Engineer: The target is a YdhG-like domain-containing protein: MPLRPAEGAPEKLIPVFQELKKLLVPFAAGLKVTDEPRHYALTGPSTPASRGKEVWFGGAVVAKRYVSFHLMPVYAFPDLLRNVSPALKQRMQGKSCFNFTRIDPELISELKRLVKSGYARFKKEGLISS

The starting binder is a nanobody: QVQLVESGGGLVQAGGSLRLSCAASGFTLIPFEEAWYRQAPGKEREWVAAIFILSGETKYADSVKGRFTISRDNAKNTVYLQMNSLKPEDTAVYYCYVFGRGHYWGQGTQVTVSA

Backbone model:
């Protein structure tokens, strides 16, 4: 099933979504952008390293009771999580999704650094060009 | 549209071998994980093996290590499960699974191992 925003999600999640979206916007140049009221996503174009297929970099999606932040570099390269704080790890669901019901400035700053590291890693591996 | 089609199941005697195939189509994004799961009658679906396309790493459940091998043919966009030294307890419906931007499952293929 493709990832989609939930019906009936509380409006209080919209500010959370907007703050998490801000973490991705700086990396949008050269990527395909999904920019919708409850769904933001960045997808890299095909490269030789991605075997001619597009690569999902990450996104934010308004779910029913939280906003899900997806960062695919940590799925592909789990070493990026080595120094992630216990507090941020507690927000993880699965291998690459971080769930938020509210903004915690320290966790957002940490996540911002992780996004930068993830982007740098995808560039190093040839999954994102330029 | 995304499709996953399993094939290669059947009836085999204990000690025998089968190779399952999962042909994927309709994906525009490279998957992050491809896997096989199985479900025996009256039991929960259980993970069997996974291959991670970007790293090339493979992982196996303890019950199948040394007997099963997961692999992929990039040109055919097909994932394989080579099952050797089959046992009656390997009898199950085997499901192909793919994780990309979403979770995708095949319809399953029956494997029956007779004593």
């Amino acid at each position: 099933m493709p990832l989609r925003p939930a019906e009936g999600a509380p409006e209080k999640l919209i500010p959370v979504f907007q703050e998490l979206k801000k973490l991705l916007v700086p990396f949008a140049a050269g990527l395909k952008v999904t920019d919708e009221p409850r769904h933001y996503a960045l997808t890299g174009p095909s490269t030789p390293a991605s075997r001619g297929k597009e690569v999902w970099f990450g996104g934010a999606v308004v779910a029913k009771r939280y906003v899900s932040f997806h960062l695919m570099p940590v799925y592909a390269f789990p070493d990026l999580l080595r120094n992630v704080s216990p507090a941020l790890k507690q927000r993880m669901q699965g291998k690459s999704c971080f769930n938020f019901t509210r903004i915690d400035p320290e966790l957002i700053s940490e996540l911002k650094r992780l996004v930068k590291s993830g982007y740098a890693r995808f560039k190093k591996e040839g999954l994102i060009s330029s | 549209q995304v499709q996953l089609v399993e094939s290669g199941g059947g009836l085999v005697q204990a000690g025998g071998s089968l190779r399952l195939s999962c042909a994927a189509s309709g994906f525009t994004l490279i998957p992050f994980e491809e896997a096989w799961y199985r479900q025996a009658p009256g039991k929960e679906r259980e993970w069997v093996a996974a291959i991670f396309i970007l790293s090339g790493e493979t992982k196996y459940a303890d019950s199948v290590k040394g007997r099963f091998t997961i692999s992929r043919d990039n040109a055919k966009n097909t994932v394989y499960l080579q099952m050797n030294s089959l046992k009656p307890e390997d009898t199950a419906v085997y499901y192909c699974y793919v994780f990309g931007r979403g979770h995708y499952w095949g319809q399953g293929t029956q494997v029956t191992v007779s004593a």

Where do they meet?

Analyst: All structures and outcomes here are computed, not measured. Numbering is sequential along each chain, not an antibody scheme.

In the binder's CDR1, T28 and I30 form backbone hydrogen bonds with target strand residue E54, while F32 nestles against target W56, M72, Y75 and A76. Binder E33 hydrogen-bonds to target Y75 and forms a salt bridge with K95. CDR2 and CDR3 also meet Y75, and CDR3 reaches target W56.

Engineer: What does the first trial, L29F/I53V, do?

Analyst: It ranks lower than the start, which remains the baseline. In CDR1, phenylalanine adds target T43 to leucine's E54 contact, and in CDR2, V53 gains a backbone hydrogen bond to target R51. However, binder I30 loses target K53, which may offset those gains.

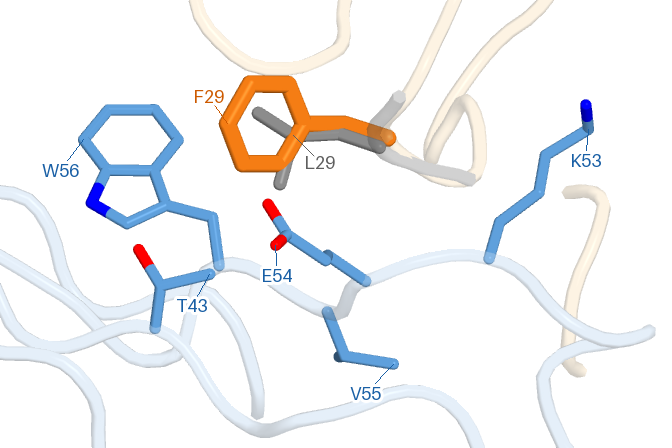
L29F is shown with the old side chain gray, the new one orange, and target residues including T43, E54 and W56 blue. In every panel, a dashed line is a polar contact in that particular model; the description keeps to bonds found in a majority of the models.

Engineer: And I30L/R101I?

Analyst: This pair is expected to reduce affinity. L30 keeps the backbone bond but loses target R51. In CDR3, isoleucine still lies against target W56, but its hydrocarbon side chain cannot reproduce arginine's hydrogen bond to H39. Either loss could matter.

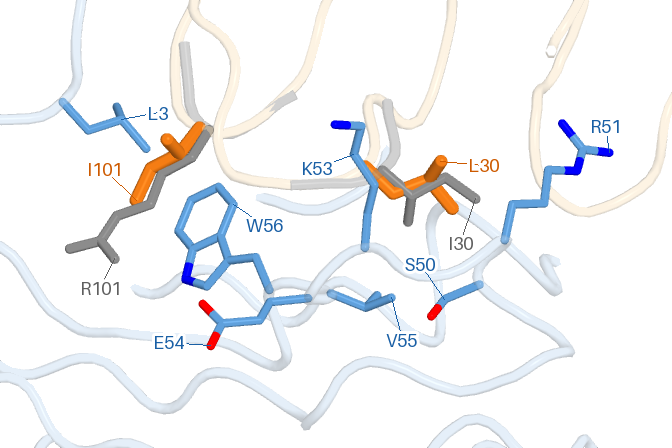
I30L/R101I is shown with target S50, R51, E54 and W56.

Engineer: How does F52W/R101M fare?

Analyst: It ranks lower. Either aromatic residue at CDR2 position 52 rests on target Y75, so the larger ring finds no new partner. Methionine preserves the contact with target W56 but gives up the H39 hydrogen bond, a possible cost.

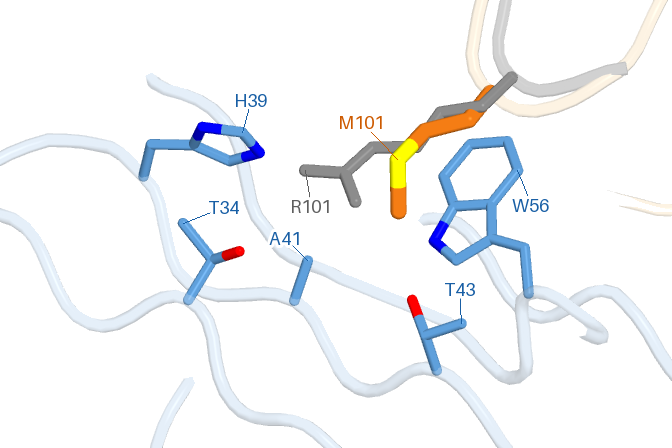
R101M appears beside target H39, T43 and W56.

Engineer: What about I53V/G100A?

Analyst: It is predicted to be tolerated, ranking about level, so the baseline stays. Binder I53 and G100 only graze target R51 and W56, respectively, and their replacements make no stable contact. Binder F99 gains target W56 without evident benefit.

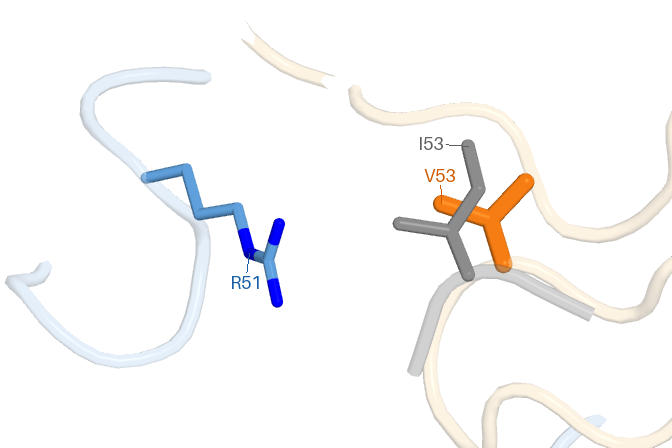
I53V is shown near target R51.

Engineer: What happens with F99R/Y104R in CDR3?

Analyst: The ranking is essentially unchanged. R99 keeps target Y75 but loses M72, position 104 loses its faint touch on target M1, and binder R101 picks up target L3. An aromatic ring at 99 seems dispensable here.

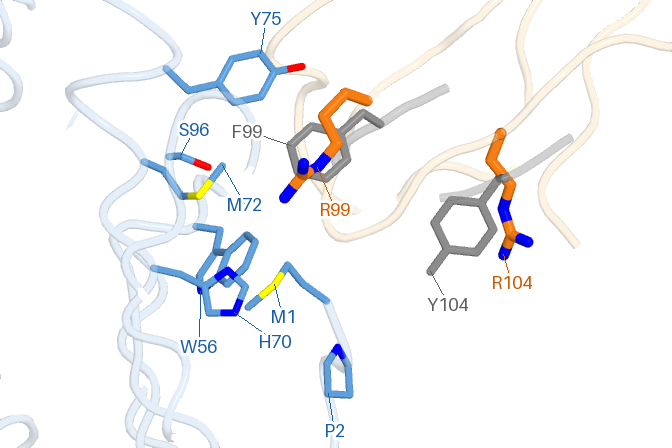
F99R/Y104R appears with target M1, M72 and Y75.

Engineer: And G100F/R101W?

Analyst: This is predicted to be severely damaging. The original residues both sit by target W56, with arginine also bonding to H39, but the variant cannot be placed reliably. Adjacent bulky rings might crowd the loop, though no contacts are available to confirm that.

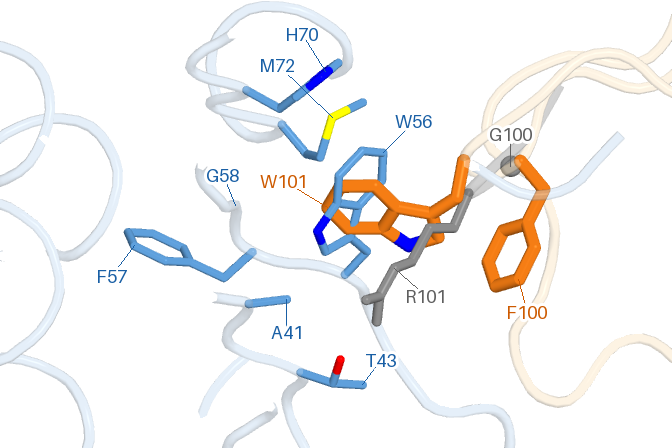
G100F/R101W is laid onto the earlier design's pose, near target T43, W56 and M72.

Engineer: How about I30Q/G102M?

Analyst: It ranks about the same and is not kept. Glutamine retains target V55 and the E54 backbone bond while losing S50, R51 and K53. Binder P31 gains target K53, and framework R72 no longer sits near the like-charged target R51, which may compensate. In CDR3, M102 loses glycine's faint contacts with the target's N-terminus.

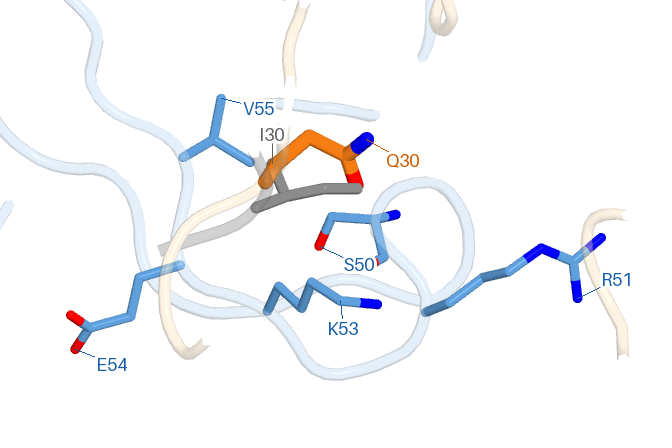
I30Q is shown among target S50, R51, K53, E54 and V55.

Engineer: What does E33P/F52L do?

Analyst: It ranks far lower, with no dependable binding arrangement. Proline cannot supply glutamate's hydrogen bond to target Y75 or its salt bridge to K95, and it constrains the backbone. Leucine also replaces a ring that rests on Y75, so the blame cannot be divided.

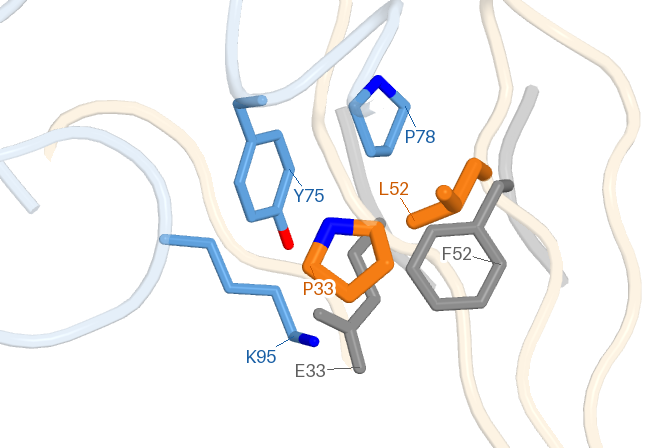
E33P/F52L appears with target Y75, P78 and K95.

Engineer: And F32Y/R101L?

Analyst: Affinity is expected to fall. Tyrosine adds a hydrogen bond to the backbone of target W56 and reaches F122, but L101 loses the bond to target H39. Binder E33 also loses its salt bridge, I30 loses target K53 and V55, and binder K59 approaches the like-charged target K95. These costs plausibly outweigh the gains.

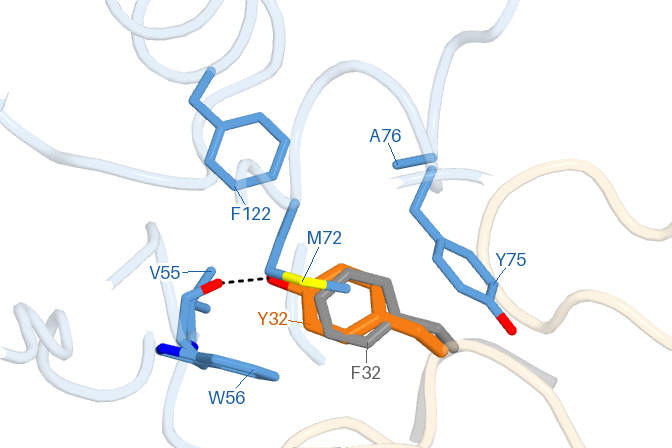
F32Y is shown with target W56, M72, Y75, A76 and F122.

Engineer: What about F52M/G100A?

Analyst: It ranks higher and becomes the baseline. Methionine lies against target Y75 as phenylalanine does, while A100 has no steady partner. Since G100A is neutral alongside I53V, methionine is the likelier contributor, perhaps because its flexible chain fits the ring better. The contacts alone do not explain the gain.

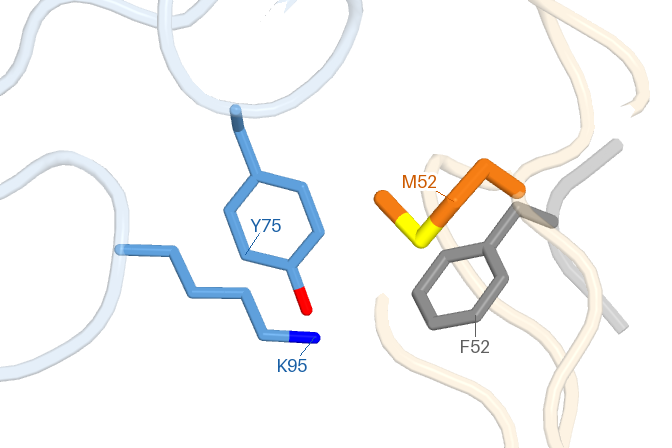
F52M appears beside target Y75 and K95.

Engineer: On that baseline, what does I30R/R101P do?

Analyst: It is expected to reduce affinity sharply. R30 brings positive charge close to target R51 and loses S50 and V55. Proline removes the hydrogen bond from binder R101, which in this baseline goes to target T43. Binder T28 also loses its backbone bond to target E54, and F32 loses target W56, suggesting wider disruption.

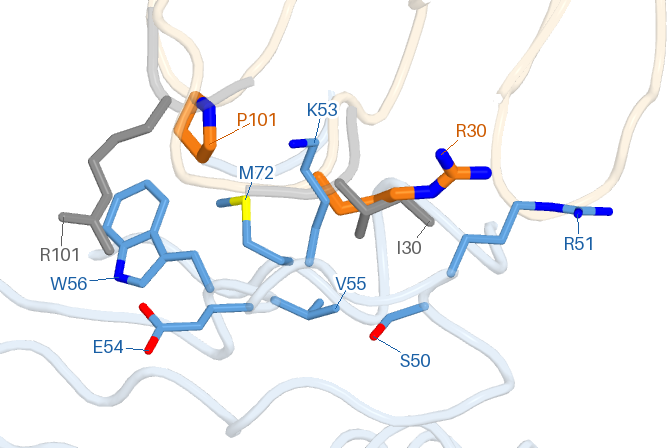
I30R/R101P is shown with target R51, K53, E54 and W56.

Engineer: And F32D/R101K?

Analyst: That trial ranks far lower and yields no trustworthy pose. Aspartate would put a charge into the largely hydrophobic patch that binder F32 occupies, a likely penalty. Lysine keeps arginine's charge but may not reproduce its bond to target T43.

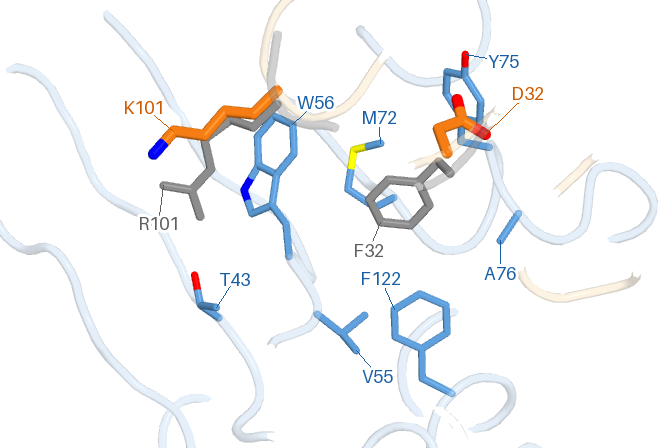
F32D/R101K is laid onto the earlier design's pose, beside target T43, W56, M72 and Y75.

Engineer: How does F27W/R101W compare?

Analyst: It is predicted to be damaging. CDR1 position 27 keeps its backbone hydrogen bond to target K53. W101 retains target W56 and adds P2 but loses the T43 bond, while binder F32 gains target V55. The extra packing apparently does not compensate.

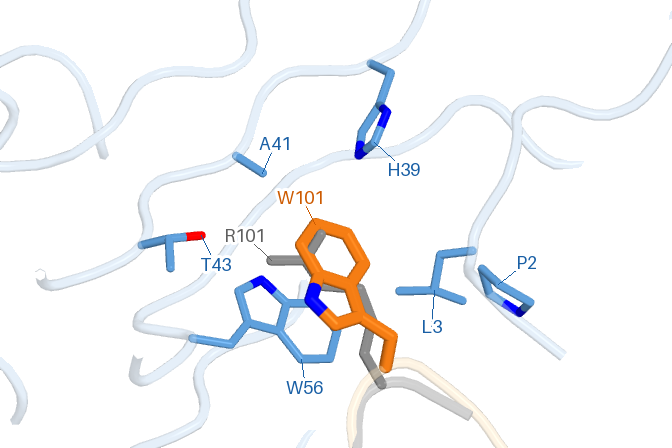
R101W appears with target P2, T43 and W56.

Engineer: What about F32L/S55D?

Analyst: A large drop in affinity is expected. Leucine holds target M72 and Y75 but no longer reaches W56 or A76. In CDR2, position 55 still only skims target A76, now carrying a charge with no salt bridge. Both changes may contribute.

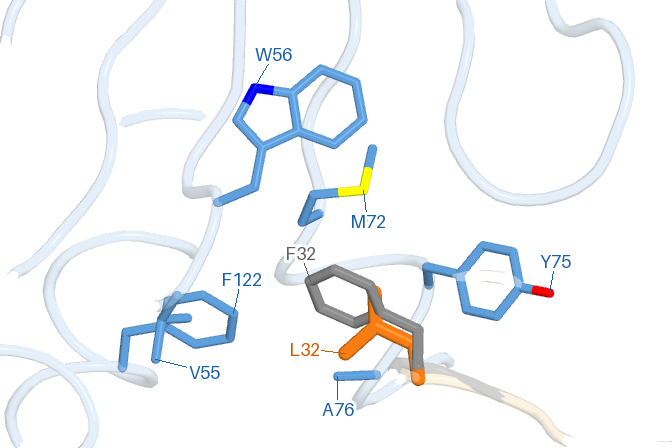
F32L is shown with target W56, M72, Y75 and A76.

Engineer: And L29F/T58I?

Analyst: This pair is predicted to be advantageous, and both mutations join the baseline. F29 extends beyond target E54 to T43 and W56, whereas CDR2 position 58 has no stable contact before or after. In the lower-ranked L29F/I53V, the ring does not reach W56, so its value may depend on context. An indirect effect of I58 is also possible.

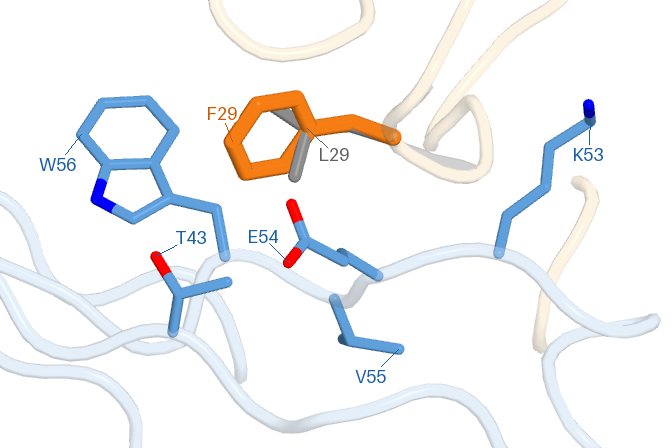
L29F appears beside target T43, E54 and W56.

Engineer: What does F27Y/I53T do from there?

Analyst: It is predicted to be tolerated, with no gain to carry forward. Y27 trades the backbone bond to target K53 for a glancing contact, and T53, like isoleucine, only brushes target R51.

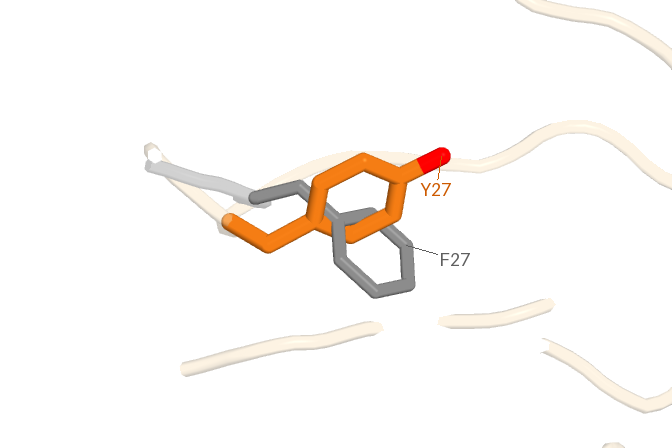
F27Y is shown with no target residue close enough to draw.

Engineer: How about F29Y/M52I?

Analyst: It ranks lower. Tyrosine keeps target T43 and E54 but loses W56, and branched isoleucine only grazes target Y75, where methionine sits snugly. Binder H103 gains a backbone bond to target M1, apparently too little to offset the looser packing.

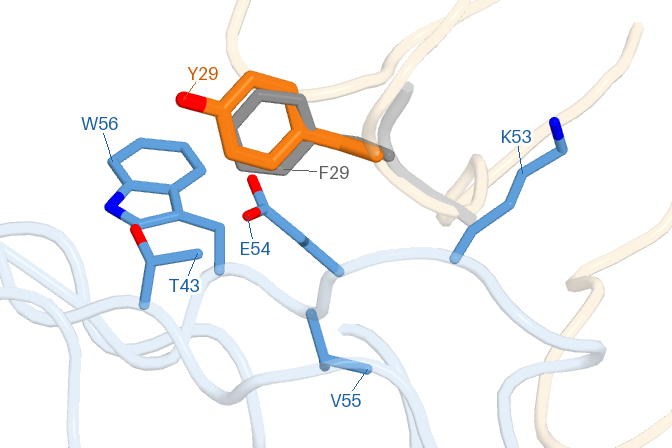
F29Y appears with target T43, E54 and W56.

Engineer: And F27Y/F32L?

Analyst: It is expected to reduce affinity. Y27 keeps the backbone bond to target K53, but L32 again loses target W56 and A76. Elsewhere, binder L54 gains target F77, while binder I30 and N74 lose packing against target V55 and R51, respectively. With F27Y tolerated earlier, F32L is the likelier cause.

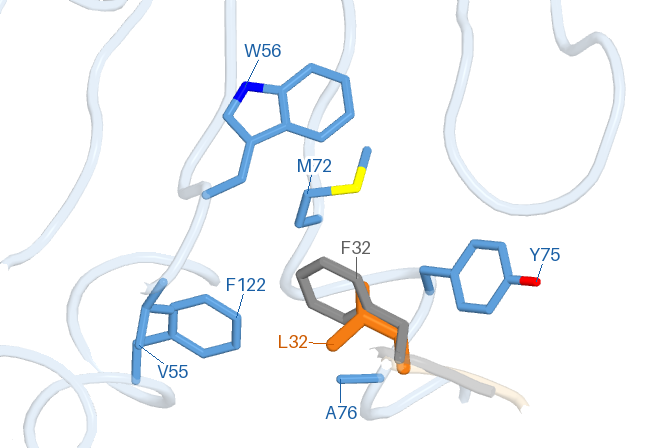
F32L is shown among target V55, W56, M72, Y75 and A76.

Engineer: Which design is best overall?

Analyst: L29F/F52M/T58I/G100A ranks far higher than the start and has a confidently predicted interface: QVQLVESGGGLVQAGGSLRLSCAASGFTFIPFEEAWYRQAPGKEREWVAAIMILSGEIKYADSVKGRFTISRDNAKNTVYLQMNSLKPEDTAVYYCYVFARGHYWGQGTQVTVSA

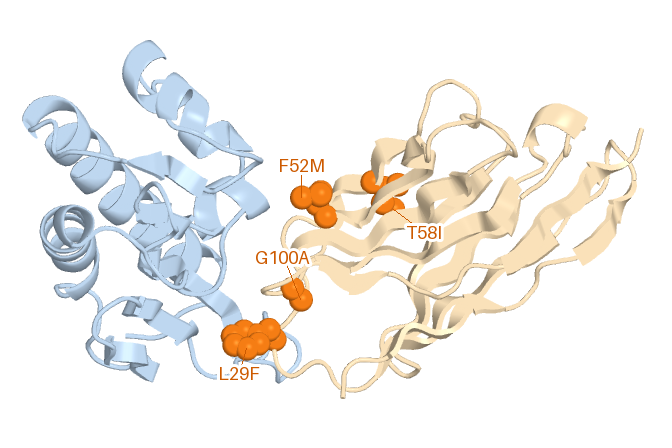
The whole complex shows the target pale blue and the binder pale orange, with side chains that differ from the start as orange spheres.

Engineer: What does this target want from a binder?

Analyst: The predictions favor backbone pairing from binder T28 and I30 to target E54, surrounded by hydrophobic packing. Phenylalanine suits binder position 32, spanning target W56, M72, Y75 and A76, and suits 29 when it reaches W56. Beside target Y75, they favor a flexible methionine at binder 52 and glutamate at 33, which also pairs with target K95.

In CDR3, they favor a small residue at 100 and arginine at 101. Every replacement of R101 ranks lower, though always alongside another mutation, and the best design retains only its packing on target W56, so hydrogen bonding may not be the whole reason.

The paired trials suggest avoiding a smaller or charged residue at binder 32, positive charge at 30 near target R51, proline at 33 or 101, and adjacent bulky rings at 100 and 101.